# Fitting a helical minibinder to a TNase-like domain

An oily side chain gains from being buried, while a charged one pays for leaving water unless it finds a partner. This site on a TNase-like domain-containing protein poses both problems, with exposed hydrophobic groups lying among acids and lysines.

The target sequence: MAAMQPPSRKSCYNFRVTEINRVVDGDTIDVTIDLGFDLYKKERVRIAGVDTPEKRTRDLEEKALGIDATNWMKKNLEDAINGDDELTIRTELKGGVGKYGRLLGWLYVGDDDVSLNEKMIVQGYAWSYDGGTKQKNFDELREIRRSFGTLL

The starting binder, 76 residues long: GEEEEREFARLLKEFRRNAEKLYKGDEEAARAEFMRQVIIALRKAERLNFSPKAIKRLFRAMISIVKEEIKRRRRQ

Predicted complex (target, then binder):
């Protein structure tokens, strides 16, 4: 799974995230990144290795799953920012720009070595995505969600 | 290969054993622990150079076990 192979800490950039400016959808967020030395940068981040259902679509099946993925990300980011643990973003040393020129990142909370990226896939809110051609399989996500008991 | 299938069976057996023993909290805590155990097993499989197809197969098998364990807990 693409999200299961984030860059190691010794081979990537790691930054503290100080603010969640907007959760655009389940795989795209606007954040303020602490660069150190009282320098901050607002970035639109693509959540690396995942693809989420589209929340702005006429397909009501896809839309419901996309809203769920968005709400999952909102809750997890809010819990991290409001909690005692630090929210960090890990980016690759090179080639860290993904589709449409957005920053690709893995999000971590505290000392947990499981990224939010990986959690999305395992809990059924996103498909694993490596940049290739994809077929959206909504039943795959619902089956995982049913298995965890989180499907509304 | 034969080594991959042997390791697949070992990882799945270990996961099932862990899922049965660690299922003592409320449902939210149980879901969190199941998720952690799935990721641990998948990372082991990646370090053992499982094919992408084998990794997907292992994932689906573990998710089926999660379904069984959550259903069992709800009957208790």
């Amino acid at each position: 799974m693409a999200a299961m192979q984030p860059p190691s800490r010794k081979s990537c950039y790691n930054f503290r995230v100080t603010e969640i400016n907007r959760v655009v959808d389940g795989d795209t967020i606007d954040v303020t990144i602490d660069l150190g030395f009282d320098l901050y940068k607002k970035e639109r981040v693509r959540i690396a290795g995942v693809d989420t259902p589209e929340k702005r679509t006429r397909d009501l099946e896809e839309k419901a799953l996309g809203i769920d993925a968005t709400n999952w990300m909102k809750k997890n980011l809010e819990d991290a920012i409001n909690g005692d643990d630090e929210l960090t973003i890990r980016t690759e040393l090179k080639g860290g720009v993904g589709k449409y020129g957005r920053l690709l990142g893995w999000l971590y909370v505290g000392d947990d070595d499981v990224s939010l990226n990986e959690k999305m896939i395992v809990q059924g809110y996103a498909w694993s995505y490596d940049g290739g051609t994809k077929q959206k399989n909504f039943d795959e996500l619902r089956e995982i969600r049913r298995s965890f008991g989180t499907l509304l | 290969g034969e080594e991959e299938e042997r390791e697949f069976a070992r990882l799945l057996k270990e996961f099932r054993r862990n899922a049965e023993k660690l299922y003592k909290g409320d449902e939210e805590a149980a879901r969190a622990e199941f998720m952690r155990q799935v990721i641990i097993a998948l990372r082991k499989a990646e370090r053992l150079n499982f094919s992408p197809k084998a990794i997907k197969r292992l994932f689906r098998a573990m998710i089926s076990i999660v379904k069984e364990e959550i259903k069992r807990r709800r009957r208790q």

The binder's second and third helices face the target's Val122, Ile144 and Phe148, and charged target residues such as Asp113, Glu118 and Lys119 lie nearby. All structures and binding effects here are computed, not measured, and may be mistaken. Each variant is compared with the parent sequence, the best design up to that point.

## R31I

The binder's Arg31, on helix 2, lies against the target's Phe148 and Thr150. Per the model, R31I probably impairs recognition severely. No reliable bound arrangement emerges. Arginine can lay its long chain along an aromatic ring with its charge still in water, and a short, branched isoleucine may lack that reach.

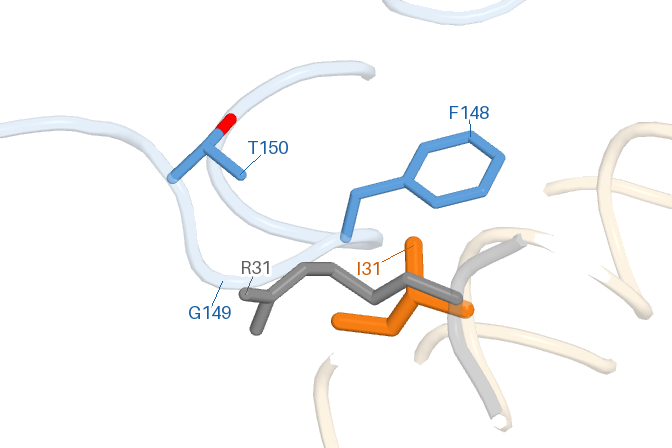
R31I overlaid on the parent's pose near Phe148, Gly149 and Thr150, with the old side chain gray, the new one orange and target residues blue. In every panel, a dashed line is a polar contact in that particular model; some don't hold up in repeat predictions, and the text doesn't count them.

## I39D

Ile39, also on helix 2, nestles among the target's Met4, Val114, Glu118 and Val122. Engineered into the parent sequence, I39D is predicted to loosen binding drastically. The model cannot settle on a complex, plausibly because a carboxylate now faces greasy neighbors and another acid.

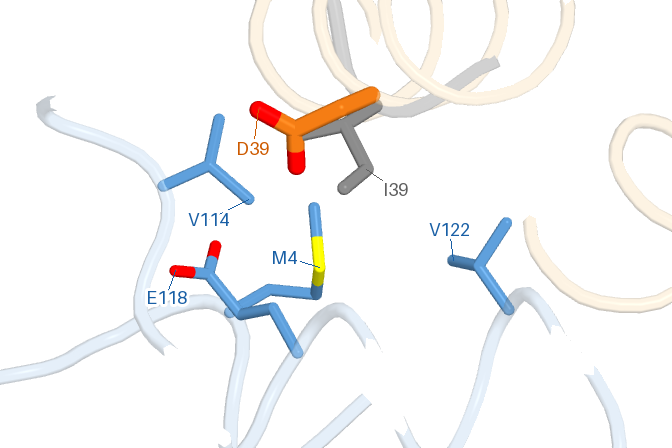
I39D overlaid on the parent's pose, with Met4, Val114, Glu118 and Val122.

## M35I/I39N/I63E/K67E

Alongside Ile39, this variant changes Met35, which spans the target's Lys119, Val122, Gln123 and Phe148. On helix 3 it replaces Ile63, which meets the target's Ile144 and Phe148, and Lys67, which meets Ser147. On this prediction, the set would make binding much weaker. Its placement is uncertain. Polar groups at hydrophobic positions 39 and 63 are suspects, but no single substitution can be blamed.

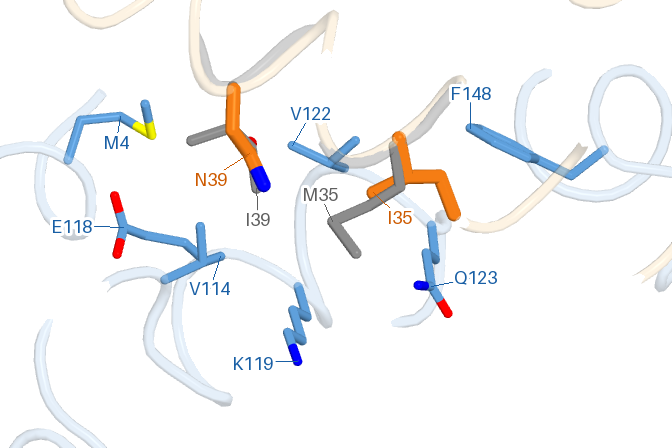
M35I and I39N overlaid on the parent's pose, with target residues including Val114, Lys119, Val122 and Phe148.

## R31I/I39V/F59L/K67H

Here Arg31, Ile39 and Lys67 change together with Phe59, a helix 3 residue touching the target's Met1, Val122 and Ile144. If these substitutions were made, binding would probably be badly compromised. There is no dependable pose to inspect. R31I is already costly alone, so we learn little about the other three.

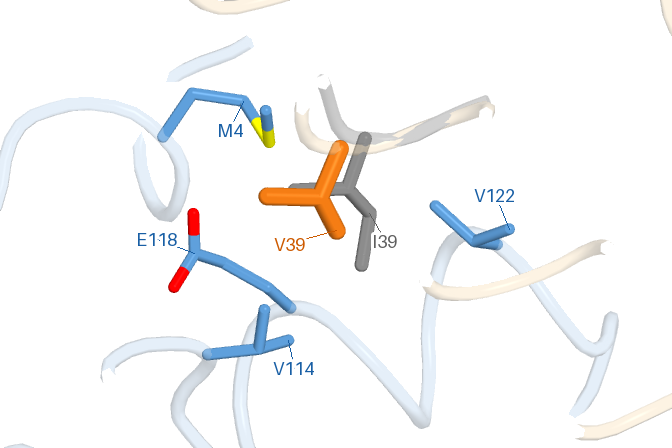
I39V overlaid on the parent's pose, with Met4, Val114, Glu118 and Val122.

## V66S

Val66, on helix 3, rests against the target's Phe148. If I had to sum up the prediction for V66S, it'd be "much worse." The model loses confidence in the docking. A small hydroxyl-bearing side chain is probably poor cover for the aromatic ring.

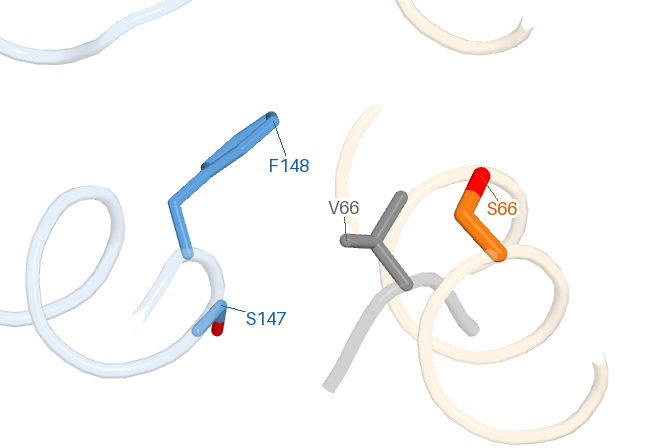
V66S beside the target's Ser147 and Phe148.

## F59W/R60I/I70F/R74Y

This variant alters Phe59 and three more helix 3 residues: Arg60 pairs with the target's Glu140, Ile70 touches Phe148, and Arg74 grazes Gly149. Per the model, the combination probably does great harm to recognition. No convincing complex forms. Crowding by larger rings or the loss of a salt bridge could be responsible, and the effects cannot be separated.

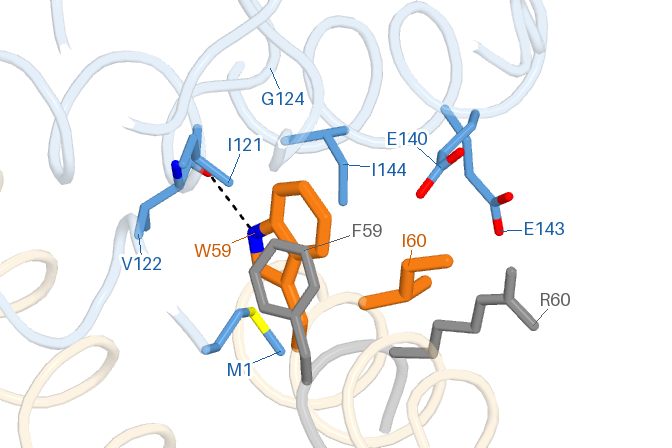
F59W and R60I, with target residues including Met1, Val122, Glu140 and Ile144.

## I63F

Ile63 sits against the target's Ile144 and Phe148. Engineered into the parent sequence, I63F loosens predicted binding. The bound geometry becomes uncertain. Phenylalanine keeps the position hydrophobic, so its bulky, rigid shape is the likelier problem.

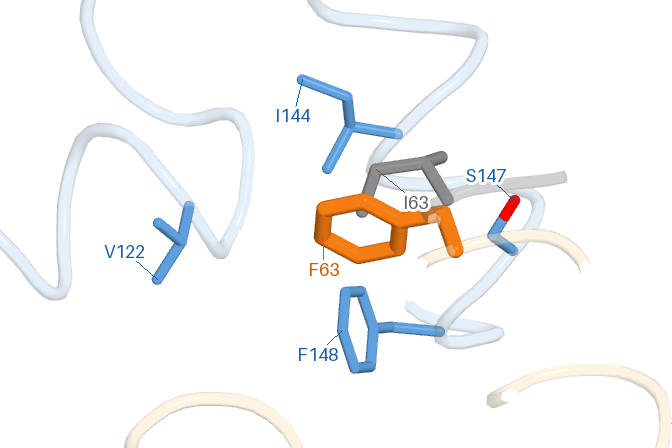
I63F among Val122, Ile144, Ser147 and Phe148.

## V38I

Val38, on helix 2, contacts the target's Val122. On this prediction, V38I would make binding much stronger. Isoleucine meets the same partner, so new contacts do not explain the gain, though its extra carbon may fill the space more snugly. V38I joins the parent sequence.

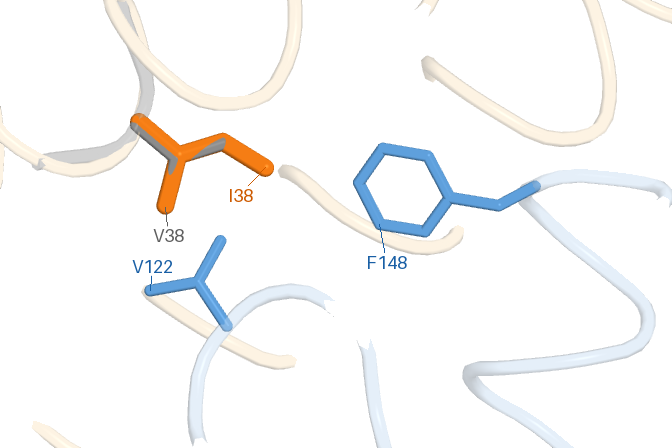
V38I near the target's Val122 and Phe148.

## R31I with Ile38 in place

In the updated parent, Arg31 still lies along the target's Phe148 and Thr150, and it also hydrogen-bonds to the Phe148 backbone. If R31I were made here, binding would probably be heavily compromised. Again the model finds no trustworthy pose. Isoleucine's side chain cannot donate that hydrogen bond, which may add to the problem of reach.

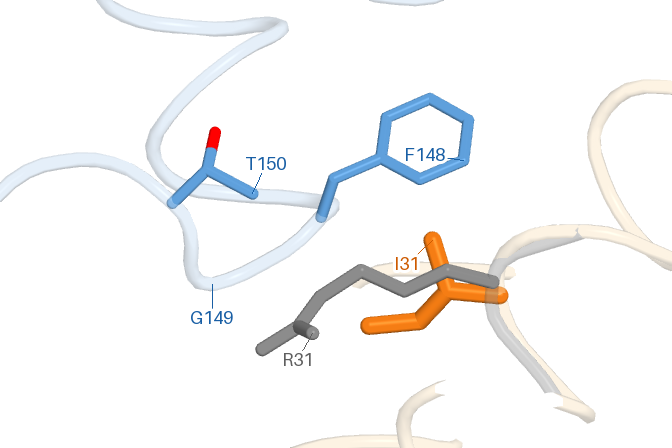
R31I overlaid on the updated parent's pose, beside Phe148, Gly149 and Thr150.

## R31M/F59Y/V66I/K67R

Arg31 and Val66 both touch the target's Phe148, Phe59 meets Met1, Val122 and Ile144, and Lys67 now pairs with Glu143 while touching Ser147. My short verdict on the prediction for this set is "far worse." The binder has no well-defined placement. Losing arginine's polar tip at 31 would fit the earlier results, but the other substitutions cloud that inference.

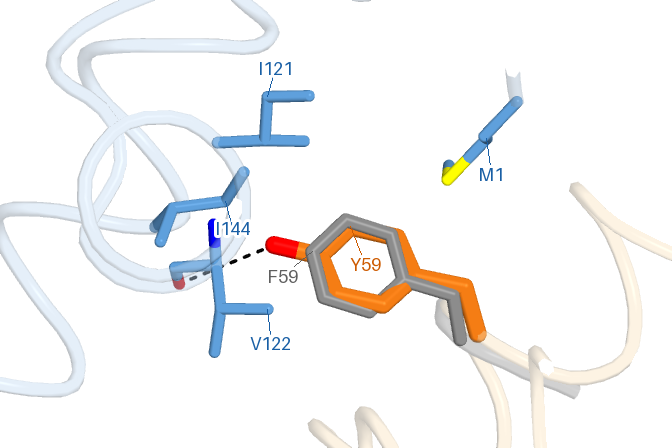
F59Y, with the target's Met1, Ile121, Val122 and Ile144.

## I63L

This substitution moves the branch point of Ile63, the neighbor of the target's Ile144 and Phe148. Per the model, I63L probably enhances recognition. Leucine keeps both contacts and adds Ser147, perhaps because its shape fits more easily. The gain comes even though the binder's Lys67 loses its salt bridge to Glu143 and its Arg36 approaches the like-charged Lys119. I63L is carried forward.

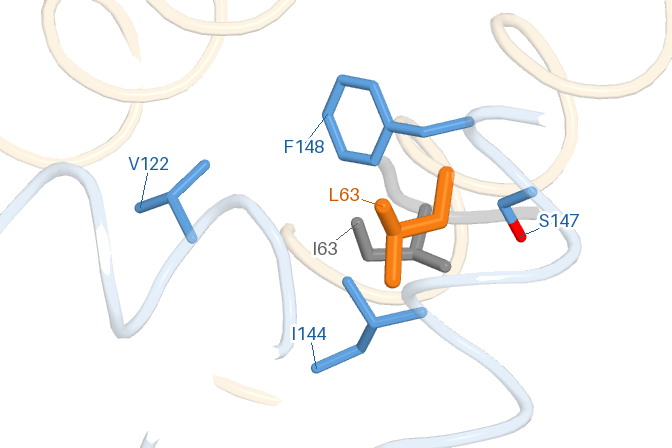
I63L among Val122, Ile144, Ser147 and Phe148.

## S64K

Ser64, on helix 3, has no lasting contact with the target. Engineered into the parent sequence, S64K is expected to preserve binding about as it is. Lysine finds no steady partner either, which probably explains the indifference, although the binder's Arg36 no longer sits close to the target's Lys119. The parent keeps Ser64.

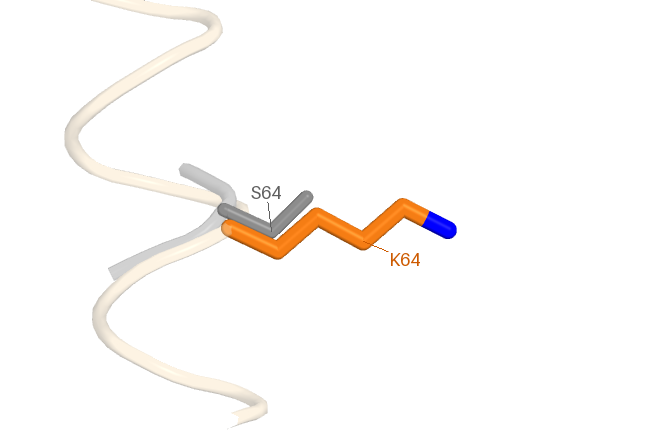
S64K, with no target residue close enough to be drawn.

## R43Q

Arg43, on helix 2, forms salt bridges with the target's Asp113 and Glu118 and hydrogen-bonds to the Asp113 backbone. On this prediction, R43Q would make binding weaker. Glutamine only brushes Glu118. Being shorter and neutral, it seems unable to link the two acids, and Arg43 stays.

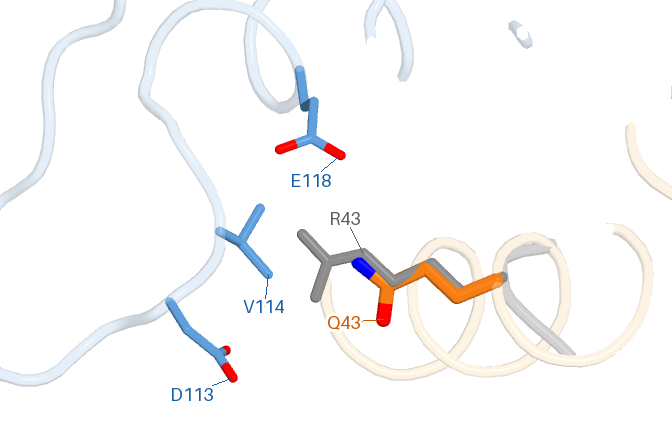
R43Q near Asp113, Val114 and Glu118.

## A32D/M35T/Q37D/K67R

Ala32 and Gln37, on helix 2, make no persistent target contacts. Met35 covers the target's Lys119, Val122, Gln123 and Phe148, while Lys67 touches Ser147. If all four substitutions were made, binding would probably be improved.

Asp32 forms a salt bridge with Lys119. Thr35 gives up Phe148 but keeps its other neighbors and hydrogen-bonds to Gln123. Asp37 has no steady partner, and Arg67 still meets Ser147. Elsewhere, the binder's Glu46 gains a hydrogen bond to the target's Gln5, while its Glu28 comes near the like-charged Asp79. The new polar pairings are a plausible source of the gain, though no substitution is isolated. All four enter the parent sequence.

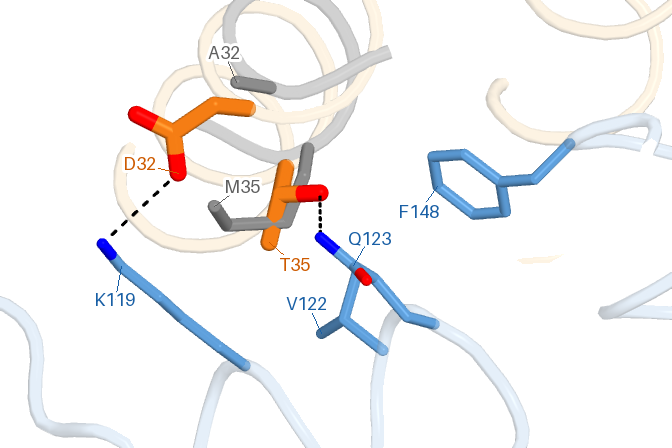
M35T and A32D, with Lys119, Val122, Gln123 and Phe148.

## F59V

Phe59 now leans on the target's Val122 and Ile144. In a word, the prediction for F59V is "neutral." Valine loses both contacts and touches Met1 instead, while the binder's Arg36 trades its proximity to Lys119 for a salt bridge with Asp113. That may offset the lost packing, or the ring may simply contribute little. The parent retains Phe59.

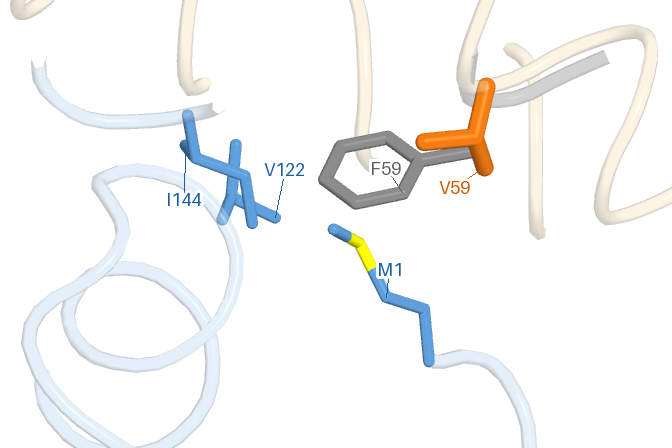
F59V, with the target's Met1, Val122 and Ile144.

## L63S

Leu63 contacts the target's Ile144, Ser147 and Phe148. Per the model, L63S probably leaves recognition roughly intact. Serine merely skims Ser147. The binder's Arg36 again leaves Lys119 and pairs with Asp113, while its Glu46 loses the bond to Gln5. These contacts do not fully explain the tolerance after leucine's earlier gain, though the revised helix 2 may now carry more of the load. Leu63 is kept.

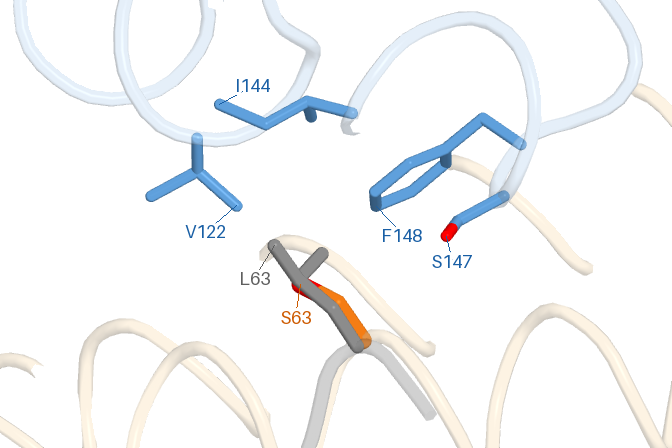
L63S among Val122, Ile144, Ser147 and Phe148.

## What this target wants from a binder

The best design carries A32D/M35T/Q37D/V38I/I63L/K67R. It is predicted to bind much better than the start, with a confidently modelled interface.

Its sequence: GEEEEREFARLLKEFRRNAEKLYKGDEEAARDEFTRDIIIALRKAERLNFSPKAIKRLFRAMLSIVREEIKRRRRQ

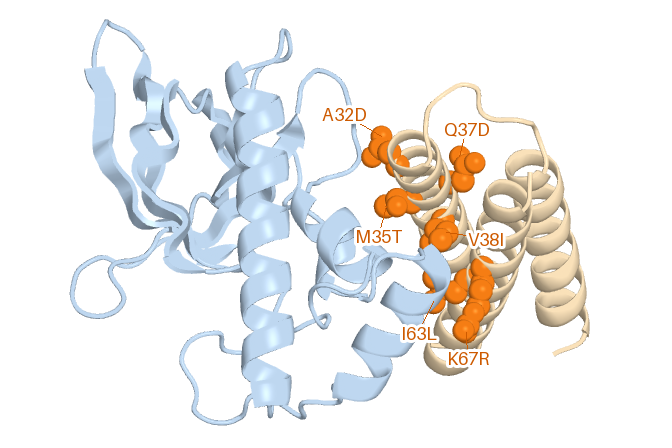
The final complex, with the target pale blue, the binder pale orange and side chains that differ from the start as orange spheres.

The predictions favor aliphatic side chains on the target's hydrophobic patches: isoleucine at binder position 38 against Val122, Ile39 among Met4, Val114 and Val122, and Val66 against Phe148. Leucine is preferred to isoleucine at 63, although serine is tolerated there in the final background, as is valine at 59.

Around that core, they favor arginine at 31, reaching along Phe148 to its backbone, and at 43, joining Asp113 and Glu118. Asp32 and Thr35 complement the target's Lys119 and Gln123, with support only as part of a group of substitutions.

The changes to avoid, by these predictions, are an acid at 39, serine at 66, a bulky ring at 63, and giving up the arginine at 31 or 43.